Scientist: The target is a bacterial protein with a PadR transcription regulator N-terminal domain: MDTLLSTRTAILTVLVQDRSFGLEIIEKVRARTEGKIVLDEGSVYPALKALEREGLVRSFEGEPLAERGGRPRRYYELTGEGRRAALEQKPAVSGGLLRPVGAF

The starting design is a 90-residue minibinder: SKEREEAIKLLEKMEKTVDAQIKFTKENFDQGEPKTKRILRKLKFMKTYLILAKMVVKHYEPNEDARLLVNNALNQHASLAKEVVEVANQ

Backbone model:
């Protein structure tokens, strides 16, 4: 299973609509896909870091959540390039060949 | 809304088509072959993307970004469908 591709795709798609912190991304995806896509911290944070290195995501410390004892959260949001990438997502291909239309 | 409902139905139909394509690929090709692995990876990406696009349509008001996500899903699905048939014809 290509967990990294699923995690990257999920992060980009979720962040299109609003900024989010890591655990919030995990819960949004689980709840809003009715459990069909489940992310974990071991995959989400490396993917966020990679997206940041690629210039697709930026992070900042946001307002603390009162429910969590007031500790600041690291929020992630798409850059302009990240928004374009999220809206134009496609499967990765080595070599980049195009193929003709066919039937199923 | 009617637009939202139609988009959800379309995305669900595409998801079922992708499931059928995954089944077809696994049944007809050696999963150890690099070409087969690439097609299955693309099909699994498409499945994930369709589920996420449906999430956006269901949980947010329609906006330009949501329409662009759906349009991209349609384009990527059509492109991938061509690749699946091309592999089958080899």
């Amino acid at each position: 299973m290509d967990t990294l591709l699923s995690t990257r795709t999920a992060i980009l798609t979720v962040l299109v609509q609003d900024r989010s912190f890591g655990l919030e991304i995990i819960e949004k995806v689980r709840a809003r896909t009715e459990g069909k896509i489940v992310l974990d911290e071991g995959s989400v944070y490396p993917a966020l870091k990679a997206l940041e290195r690629e210039g697709l995501v930026r992070s900042f410390e946001g307002e603390p959540l009162a429910e969590r004892g007031g500790r600041p959260r690291r929020y992630y949001e798409l850059t302009g390039e990240g928004r374009r990438a999220a809206l134009e997502q496609k499967p990765a291909v080595s070599g980049g060949l195009l193929r003709p239309v066919g039937a199923f | 809304s009617k637009e939202r409902e139609e988009a959800i139905k379309l995305l669900e139909k595409m998801e079922k088509t992708v499931d059928a394509q995954i089944k077809f690929t696994k049944e007809n090709f050696d999963q150890g072959e690099p070409k087969t692995k690439r097609i299955l990876r693309k099909l699994k990406f498409m499945k994930t993307y369709l589920i996420l696009a449906k999430m956006v349509v269901k949980h947010y008001e329609p906006n330009e970004d949501a329409r662009l996500l759906v349009n991209n899903a349609l384009n990527q699905h059509a492109s991938l469908a061509k690749e699946v048939v091309e592999v089958a014809n080899q």

Where does it sit?

Colleague: The structures and binding effects here are all computed, not measured. The binder's second helix lies against target Thr9, Ala10, Thr13, Arg32, Thr33 and Ile37, with salt bridges to target Asp2 and Glu34. Its third helix meets target Val16, Arg83 and the stretch from Leu87 to Lys90.

Scientist: With that as the baseline, what does M55E+L68F+A81W do? Binder Met55 rests on target Arg32 and Thr33, binder Leu68 on target Leu87, and binder Ala81 has no steady contact.

Colleague: The variant is predicted to bind much more weakly, with no reliable placement on the target. Putting a charge where methionine packs may be costly, though either new aromatic ring could also interfere.

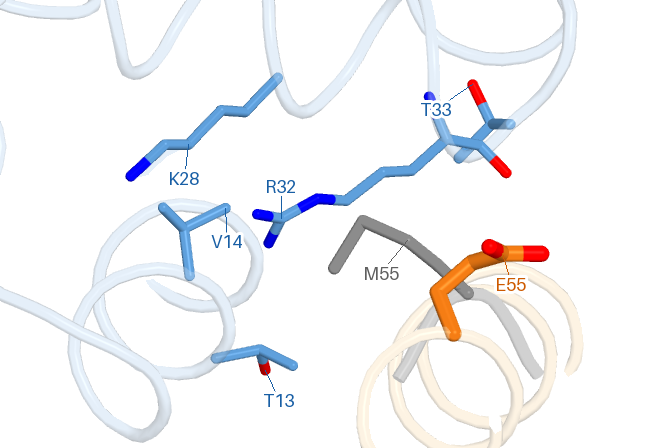
M55E near target Thr13, Arg32 and Thr33, with the old side chain gray, the new one orange and target residues blue. These views use one predicted model apiece and draw its polar contacts as dashes; the text counts only contacts that most of the models share.

Scientist: And F45K+Y49F+L52A+K82M? Binder Phe45 touches target Thr9 and Gln89 through Pro91, and binder Tyr49 touches target Gln89. Binder Leu52 covers target Thr9, Ala10, Thr13 and Ile37, while binder Lys82 has no regular partner.

Colleague: This is expected to be a weaker binder. In a shifted pose, binder Lys45 and Phe49 reach target Leu5, and binder Met82 grazes target Val93. Binder Ala52 holds no steady contact, so lost hydrophobic packing is a plausible cause.

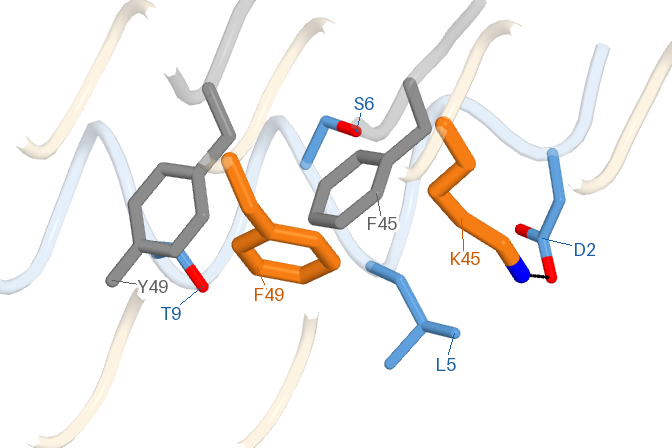
F45K+Y49F near target Leu5 and Thr9, with the old binder laid onto the new pose.

Scientist: What about Y49N+L52W+M55Y, where the old side chains meet target Gln89, the Thr9 patch and Arg32, respectively?

Colleague: It is predicted to bind far more weakly, and its pose is uncertain. Two large rings on neighboring helical turns may crowd the interface.

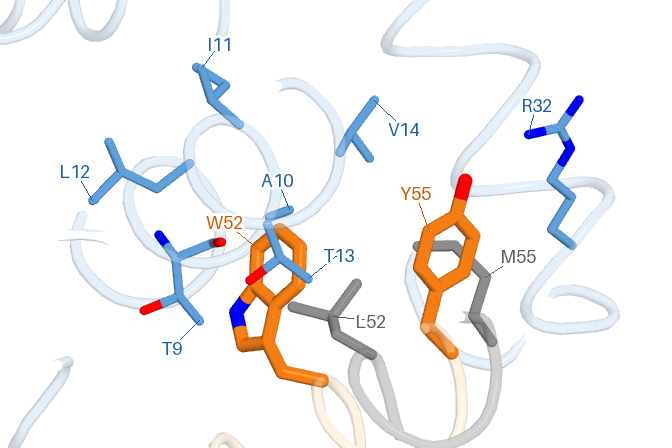
L52W+M55Y near target Thr9, Thr13 and Arg32, with the variant laid onto the earlier pose.

Scientist: How does I51L+M55F+N72S+K82F fare? Binder Ile51 touches target Thr33, Lys36 and Ile37, beside the methionine's site. Binder Asn72 hydrogen-bonds to the target's Gln89 backbone, and binder Lys82 is unengaged.

Colleague: A weaker binder is expected. There is no dependable pose to explain why, but serine may be too short to keep that bond, and the hydrophobic replacements may fit less well.

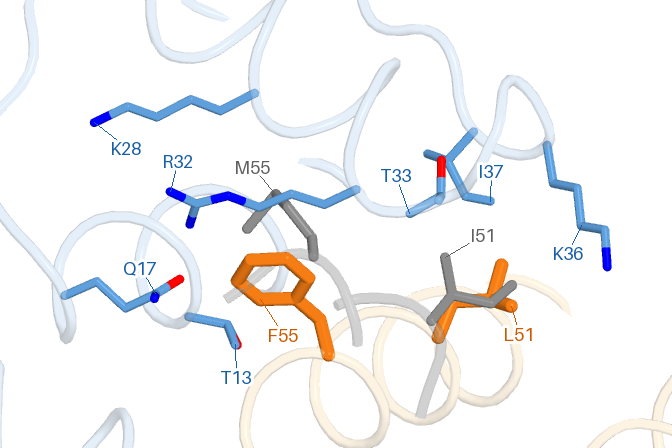
I51L+M55F beside target Arg32, Thr33, Lys36 and Ile37.

Scientist: Q21F+M55L changes a glutamine with no steady contact, plus the methionine on target Arg32 and Thr33. What happens?

Colleague: The variant is predicted to bind much more weakly and cannot be placed reliably. Branched leucine may not follow the surface as flexible methionine does, although Q21F could contribute.

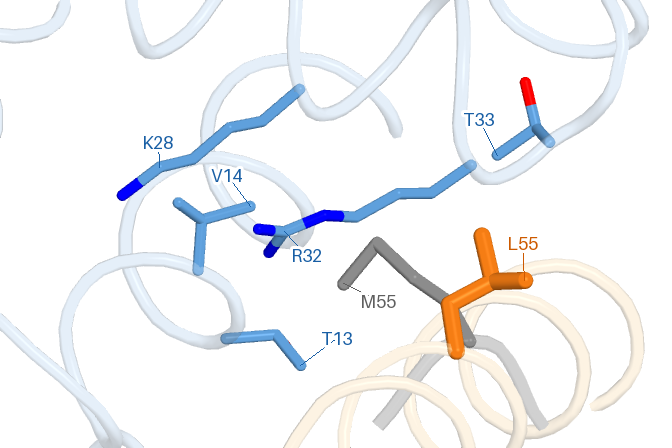
M55L beside target Thr13, Arg32 and Thr33.

Scientist: And T48K+L52T+K82N+E86Q? Binder Thr48 brushes target Ser6 and Ile37, the leucine covers the target's Thr9 patch, and the other two lack steady contacts.

Colleague: That is expected to be a far weaker binder, again without a clear pose. A smaller, polar residue at binder position 52 and a new charge nearby probably suit this patch poorly.

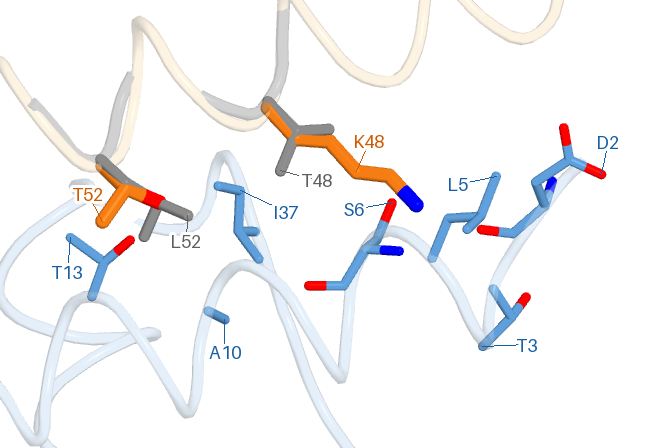
T48K+L52T near target Ser6, Ala10 and Ile37, with the variant laid onto the earlier pose.

Scientist: What of Q21N+I51A+D65Y? The glutamine has no regular partner, and the isoleucine sits on target Thr33, Lys36 and Ile37. Binder Asp65 touches target Val16 and Leu87 and pairs with target Arg83.

Colleague: It is predicted to bind much more weakly. The new contacts are uncertain, but alanine offers less packing surface and tyrosine cannot keep the salt bridge, so either could be responsible.

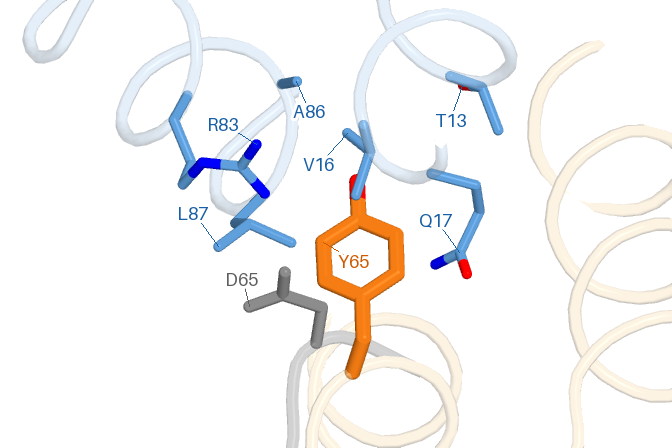
D65Y near target Val16, Arg83 and Leu87, with the variant laid onto the earlier pose.

Scientist: What does F45N do alone, replacing the ring against target Thr9, Gln89, Lys90 and Pro91?

Colleague: This variant is predicted to bind more tightly and becomes the baseline. Binder Asn45 touches target Leu5 and Pro91 and hydrogen-bonds to the Pro91 backbone, while binder Lys42 and Leu80 reach target Ala92. The amide probably suits the loop's exposed backbone in this pose.

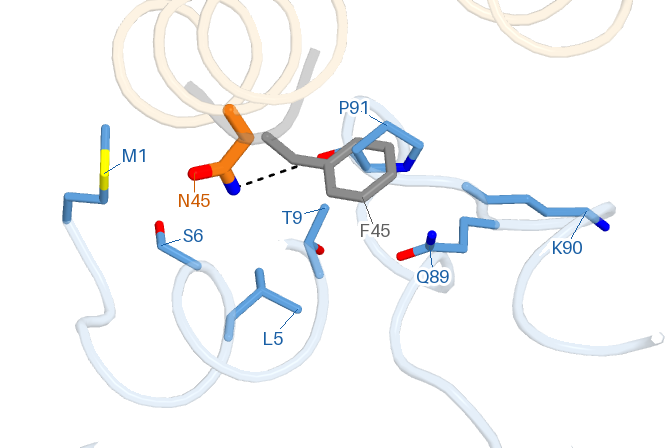
F45N among target Leu5, Thr9, Gln89, Lys90 and Pro91.

Scientist: N45K+H59Y+V87E replaces that asparagine, along with binder His59, which leans on target Arg32, and binder Val87, which has no steady contact. How does it compare?

Colleague: It is expected to be a stronger binder, and all three mutations carry forward. Binder Lys45 only skims target Asp2, Leu5 and Ser6, the tyrosine stays on target Arg32, and the glutamate is unengaged. The pose shifts, bringing binder Met55 onto target Thr13 and binder Glu3 and Val57 onto target Phe104. That repacking may outweigh the lost loop contacts, but no single mutation can be credited.

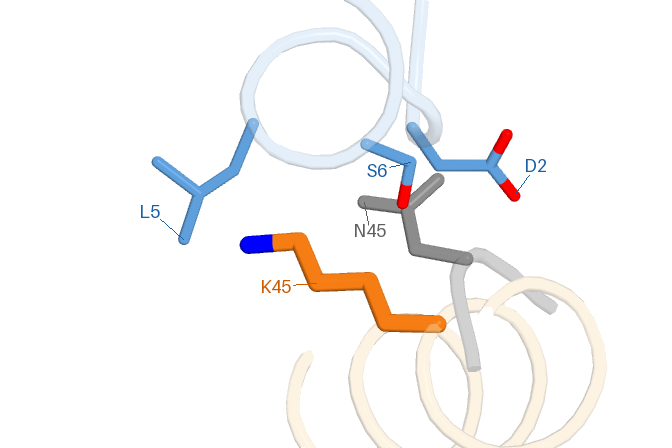
N45K near target Asp2, Leu5 and Ser6, with the old binder laid onto the new pose.

Scientist: And E3S+Y60L? Binder Glu3 now touches target Phe104, while binder Tyr60 lies against target Thr13 and Gln17 and hydrogen-bonds to the Thr13 backbone.

Colleague: The variant is predicted to bind far more weakly. Serine loses target Phe104, and leucine keeps only target Gln17. Leucine has neither tyrosine's ring nor its hydroxyl, which may account for much of the loss.

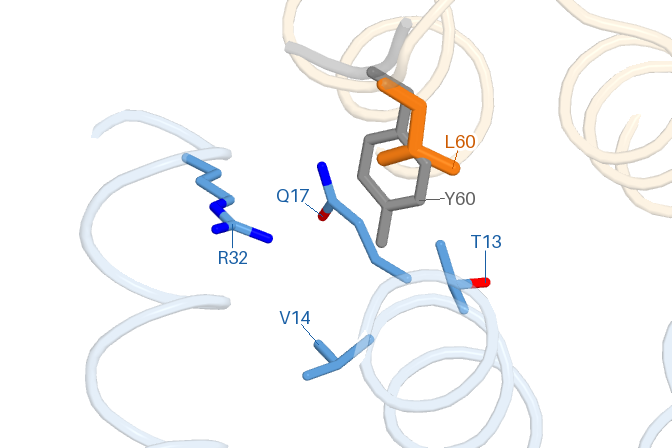
Y60L beside target Thr13, Gln17 and Arg32.

Scientist: I51L+Y60S+V70A changes the same tyrosine, the isoleucine on target Thr33, Lys36 and Ile37, and a valine on target Phe104. What follows?

Colleague: A much weaker binder is expected. Serine hydrogen-bonds to target Gln17 but loses target Thr13, leucine loses target Thr33, and alanine has no steady contact. The new bond apparently cannot make up for these losses.

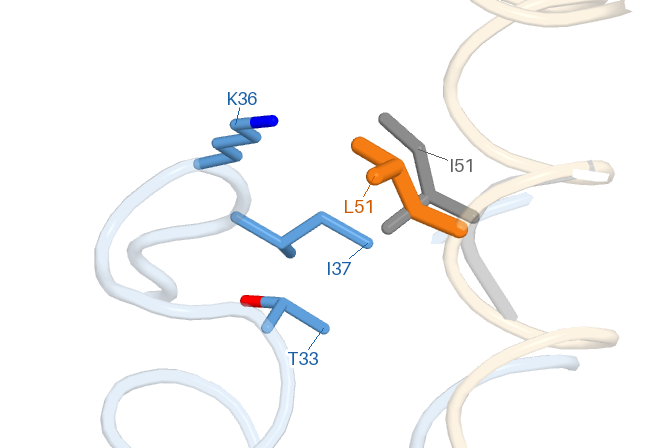
I51L beside target Thr33, Lys36 and Ile37.

Scientist: What about L52V+V70W+L74S+A78E? Binder Leu52 touches target Thr9, Ala10 and Ile37. The other three meet the target's tail, at Phe104, at Leu98 and Val101, and at Val93 and Leu98, respectively.

Colleague: It is predicted to bind more weakly. Tryptophan spreads over target Leu98 through Pro100 and Phe104, but binder Val52 keeps only target Thr9. Serine and glutamate bring polar groups to target Leu98 and Val93. Those costs may exceed whatever the large ring adds.

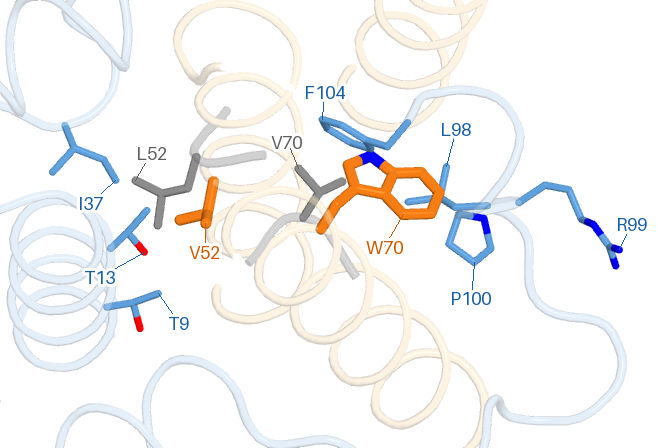
L52V+V70W with target Thr9, Ile37, Leu98 and Phe104.

Scientist: And R4V+A7W+Y49L? Binder Arg4 and Ala7 graze target Phe104 and Val101, respectively, and binder Tyr49 rests on target Thr9.

Colleague: Predicted binding is about the same, so the baseline stays. Tryptophan gains target Phe104 as binder Glu3 loses it, while valine only brushes that ring and leucine only brushes target Thr9. Gains and losses may cancel.

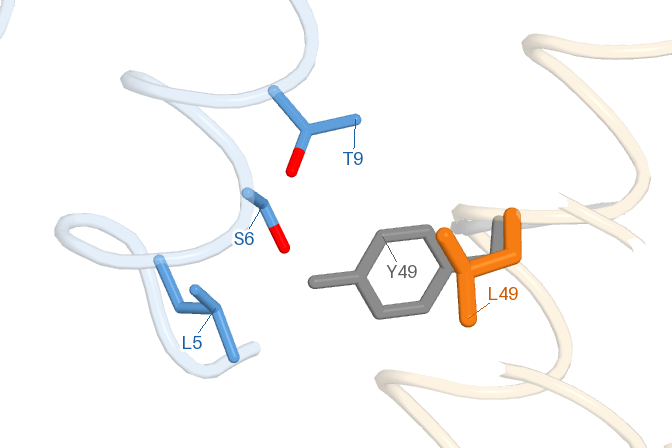
Y49L near target Leu5, Ser6 and Thr9.

Scientist: How about K45F+A73L? The lysine skims target Asp2, Leu5 and Ser6, and the alanine has no regular partner.

Colleague: This variant is predicted to bind more tightly and is the new baseline. Binder Phe45 packs against those residues, a different site from the one it starts on. Binder Leu73 lightly touches target Thr9 and Thr13, and binder Asn72 gains a hydrogen bond to the target's Ala85 backbone. The ring may suit the shifted pose better than the original one, though the leucine could also supply the gain.

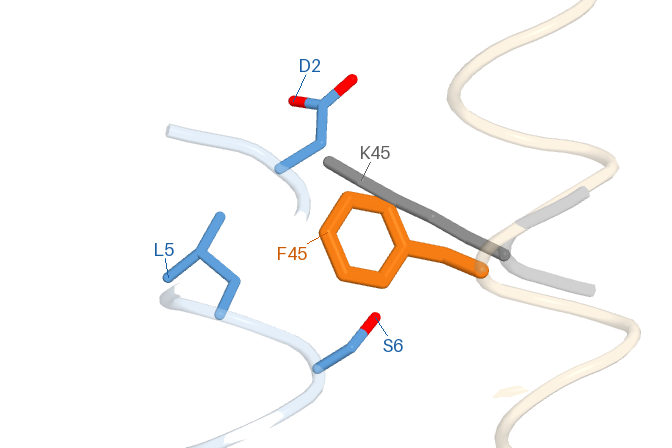
K45F beside target Asp2, Leu5 and Ser6.

Scientist: What does Y59H+N72S do? Binder Tyr59 touches target Arg32, and its backbone bonds to target Gln17. Binder Asn72 bonds to the target backbone at Ala85 and Ala86 and touches target Leu87 and Glu88.

Colleague: It is expected to bind about as tightly, and is not kept. Histidine packs against target Arg32 and bonds to its backbone, while serine retains target Ala86 and Leu87. Both seem to preserve enough of the old roles.

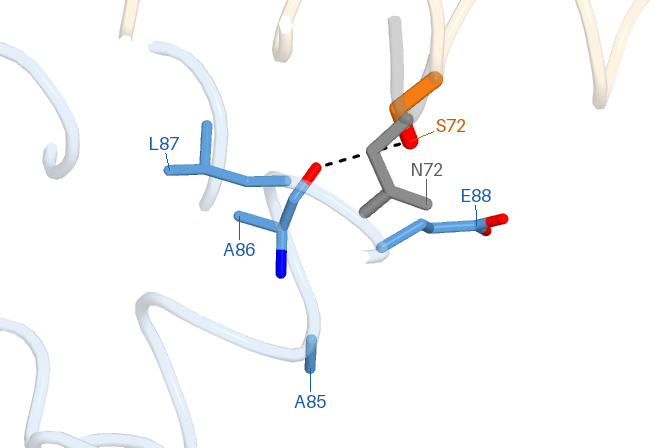
N72S beside target Ala85, Ala86, Leu87 and Glu88.

Scientist: And Y59R+L69I, changing that tyrosine on target Arg32 and the leucine against target Thr13, Val16 and Leu87?

Colleague: The variant is predicted to bind much more weakly. Arginine keeps target Arg32 and adds a salt bridge to target Glu34, but isoleucine loses target Thr13. Branching nearer the backbone may spoil the fit, though these contacts hardly explain so large a drop.

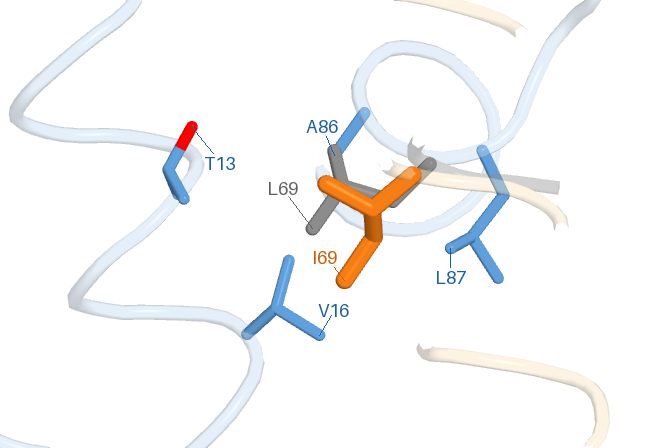
L69I among target Thr13, Val16, Ala86 and Leu87.

Scientist: Neither binder Glu3 nor Asn71 has a steady partner in this baseline. How does E3K+N71Y compare?

Colleague: Little change in binding is predicted, and the baseline stands. Lysine brushes target Ala103 and Phe104, and tyrosine rests on target Gly102. Binder Leu10, Leu11 and Arg67 also reach the tail, while binder Asn72 loses target Glu88. The tail may be too mobile for these extra contacts to add much.

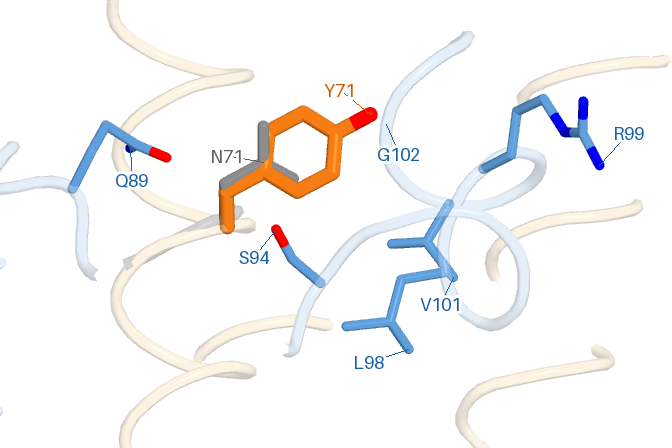
N71Y near target Leu98, Val101 and Gly102.

Scientist: What of R4F+E15D+F45I+L69G? The arginine is unengaged, the glutamate pairs with target Lys36, the phenylalanine covers target Asp2, Leu5 and Ser6, and the leucine meets target Thr13, Val16 and Leu87.

Colleague: That is expected to be a far weaker binder. The pose shifts, binder Phe4 and Asp15 have no steady partners, isoleucine keeps only target Asp2, and glycine just grazes target Ala86 and Leu87. Lost packing and the broken salt bridge probably add up, and glycine may also destabilize the helix.

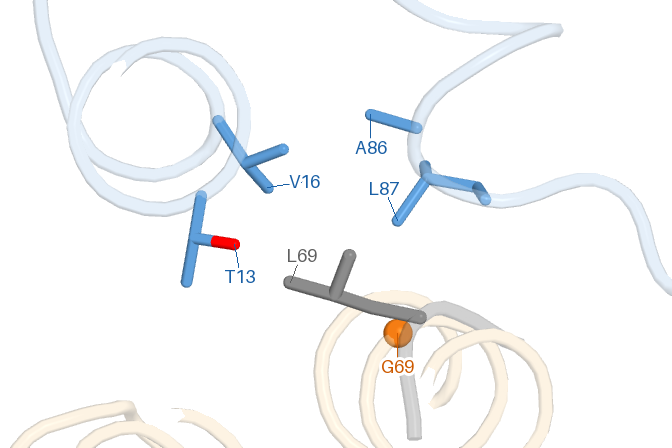
L69G among target Thr13, Val16, Ala86 and Leu87.

Scientist: And K44R+Y49L+Y59H+A66S? Binder Tyr49 touches target Thr9, and binder Tyr59 meets target Arg32 and Gln17. The lysine and alanine have no regular partners.

Colleague: The variant is predicted to bind more tightly, and all four mutations are kept. Histidine stays against target Arg32 and hydrogen-bonds to its backbone. Arginine, leucine and serine lightly touch target Asp2, Thr9 and Phe104, respectively. The histidine's bond and the arginine's charge near target Asp2 may help. However, Y49L and Y59H also appear in variants with no predicted gain, so the cause is unclear.

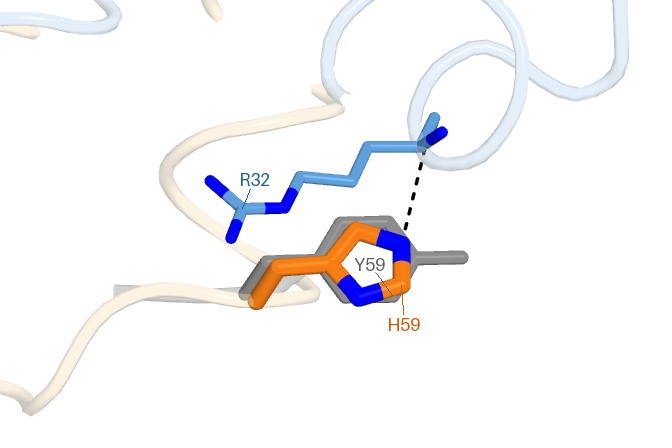
Y59H beside target Arg32.

Scientist: Which design comes out best overall?

Colleague: That last variant, which is expected to be a far stronger binder than the start. Binder positions 45 and 59 are back to their starting residues, so the net change is K44R+Y49L+A66S+A73L+V87E. Its sequence is: SKEREEAIKLLEKMEKTVDAQIKFTKENFDQGEPKTKRILRKLRFMKTLLILAKMVVKHYEPNEDSRLLVNNLLNQHASLAKEVVEEANQ

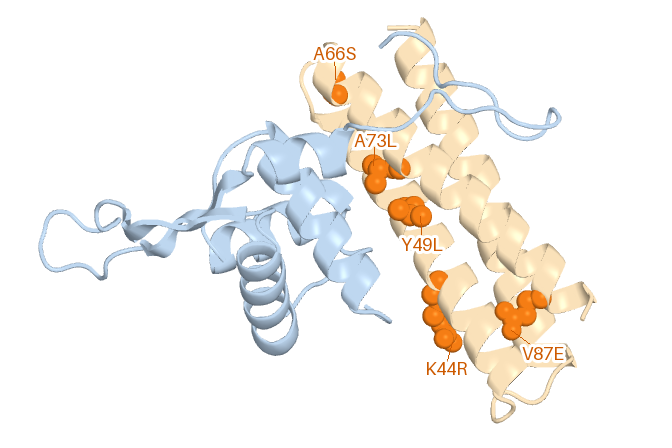
The final complex, with the target pale blue, the binder pale orange and the side chains that differ from the start as orange spheres.

Scientist: So what does this target want from a binder?

Colleague: The predictions favor a closely fitted hydrophobic center. Binder Ile51, Leu52 and Met55 cover the surface around target Thr9, Thr13, Thr33 and Ile37, and binder Leu69 meets target Thr13, Val16 and Leu87. Binder Tyr60 adds a ring and a hydrogen bond to the target's Thr13 backbone. Every variant that changes one of these five is predicted to bind more weakly, although each carries other mutations too.

Around that center, the favored design pairs binder Glu15, Lys58 and Asp65 with target Lys36, Glu34 and Arg83, respectively, and uses binder His59 and Asn72 to hydrogen-bond to the target backbone. Binder position 59 appears to accept histidine or tyrosine. The preference at binder position 45 seems to depend on the pose, with asparagine suiting the target's Pro91 loop and phenylalanine suiting target Leu5 and Ser6.

The predictions argue against shrinking the central side chains, adding charge or larger rings among them, or assuming that leucine and isoleucine are interchangeable. They also favor keeping the central packing over trading it for more contacts with the target's tail.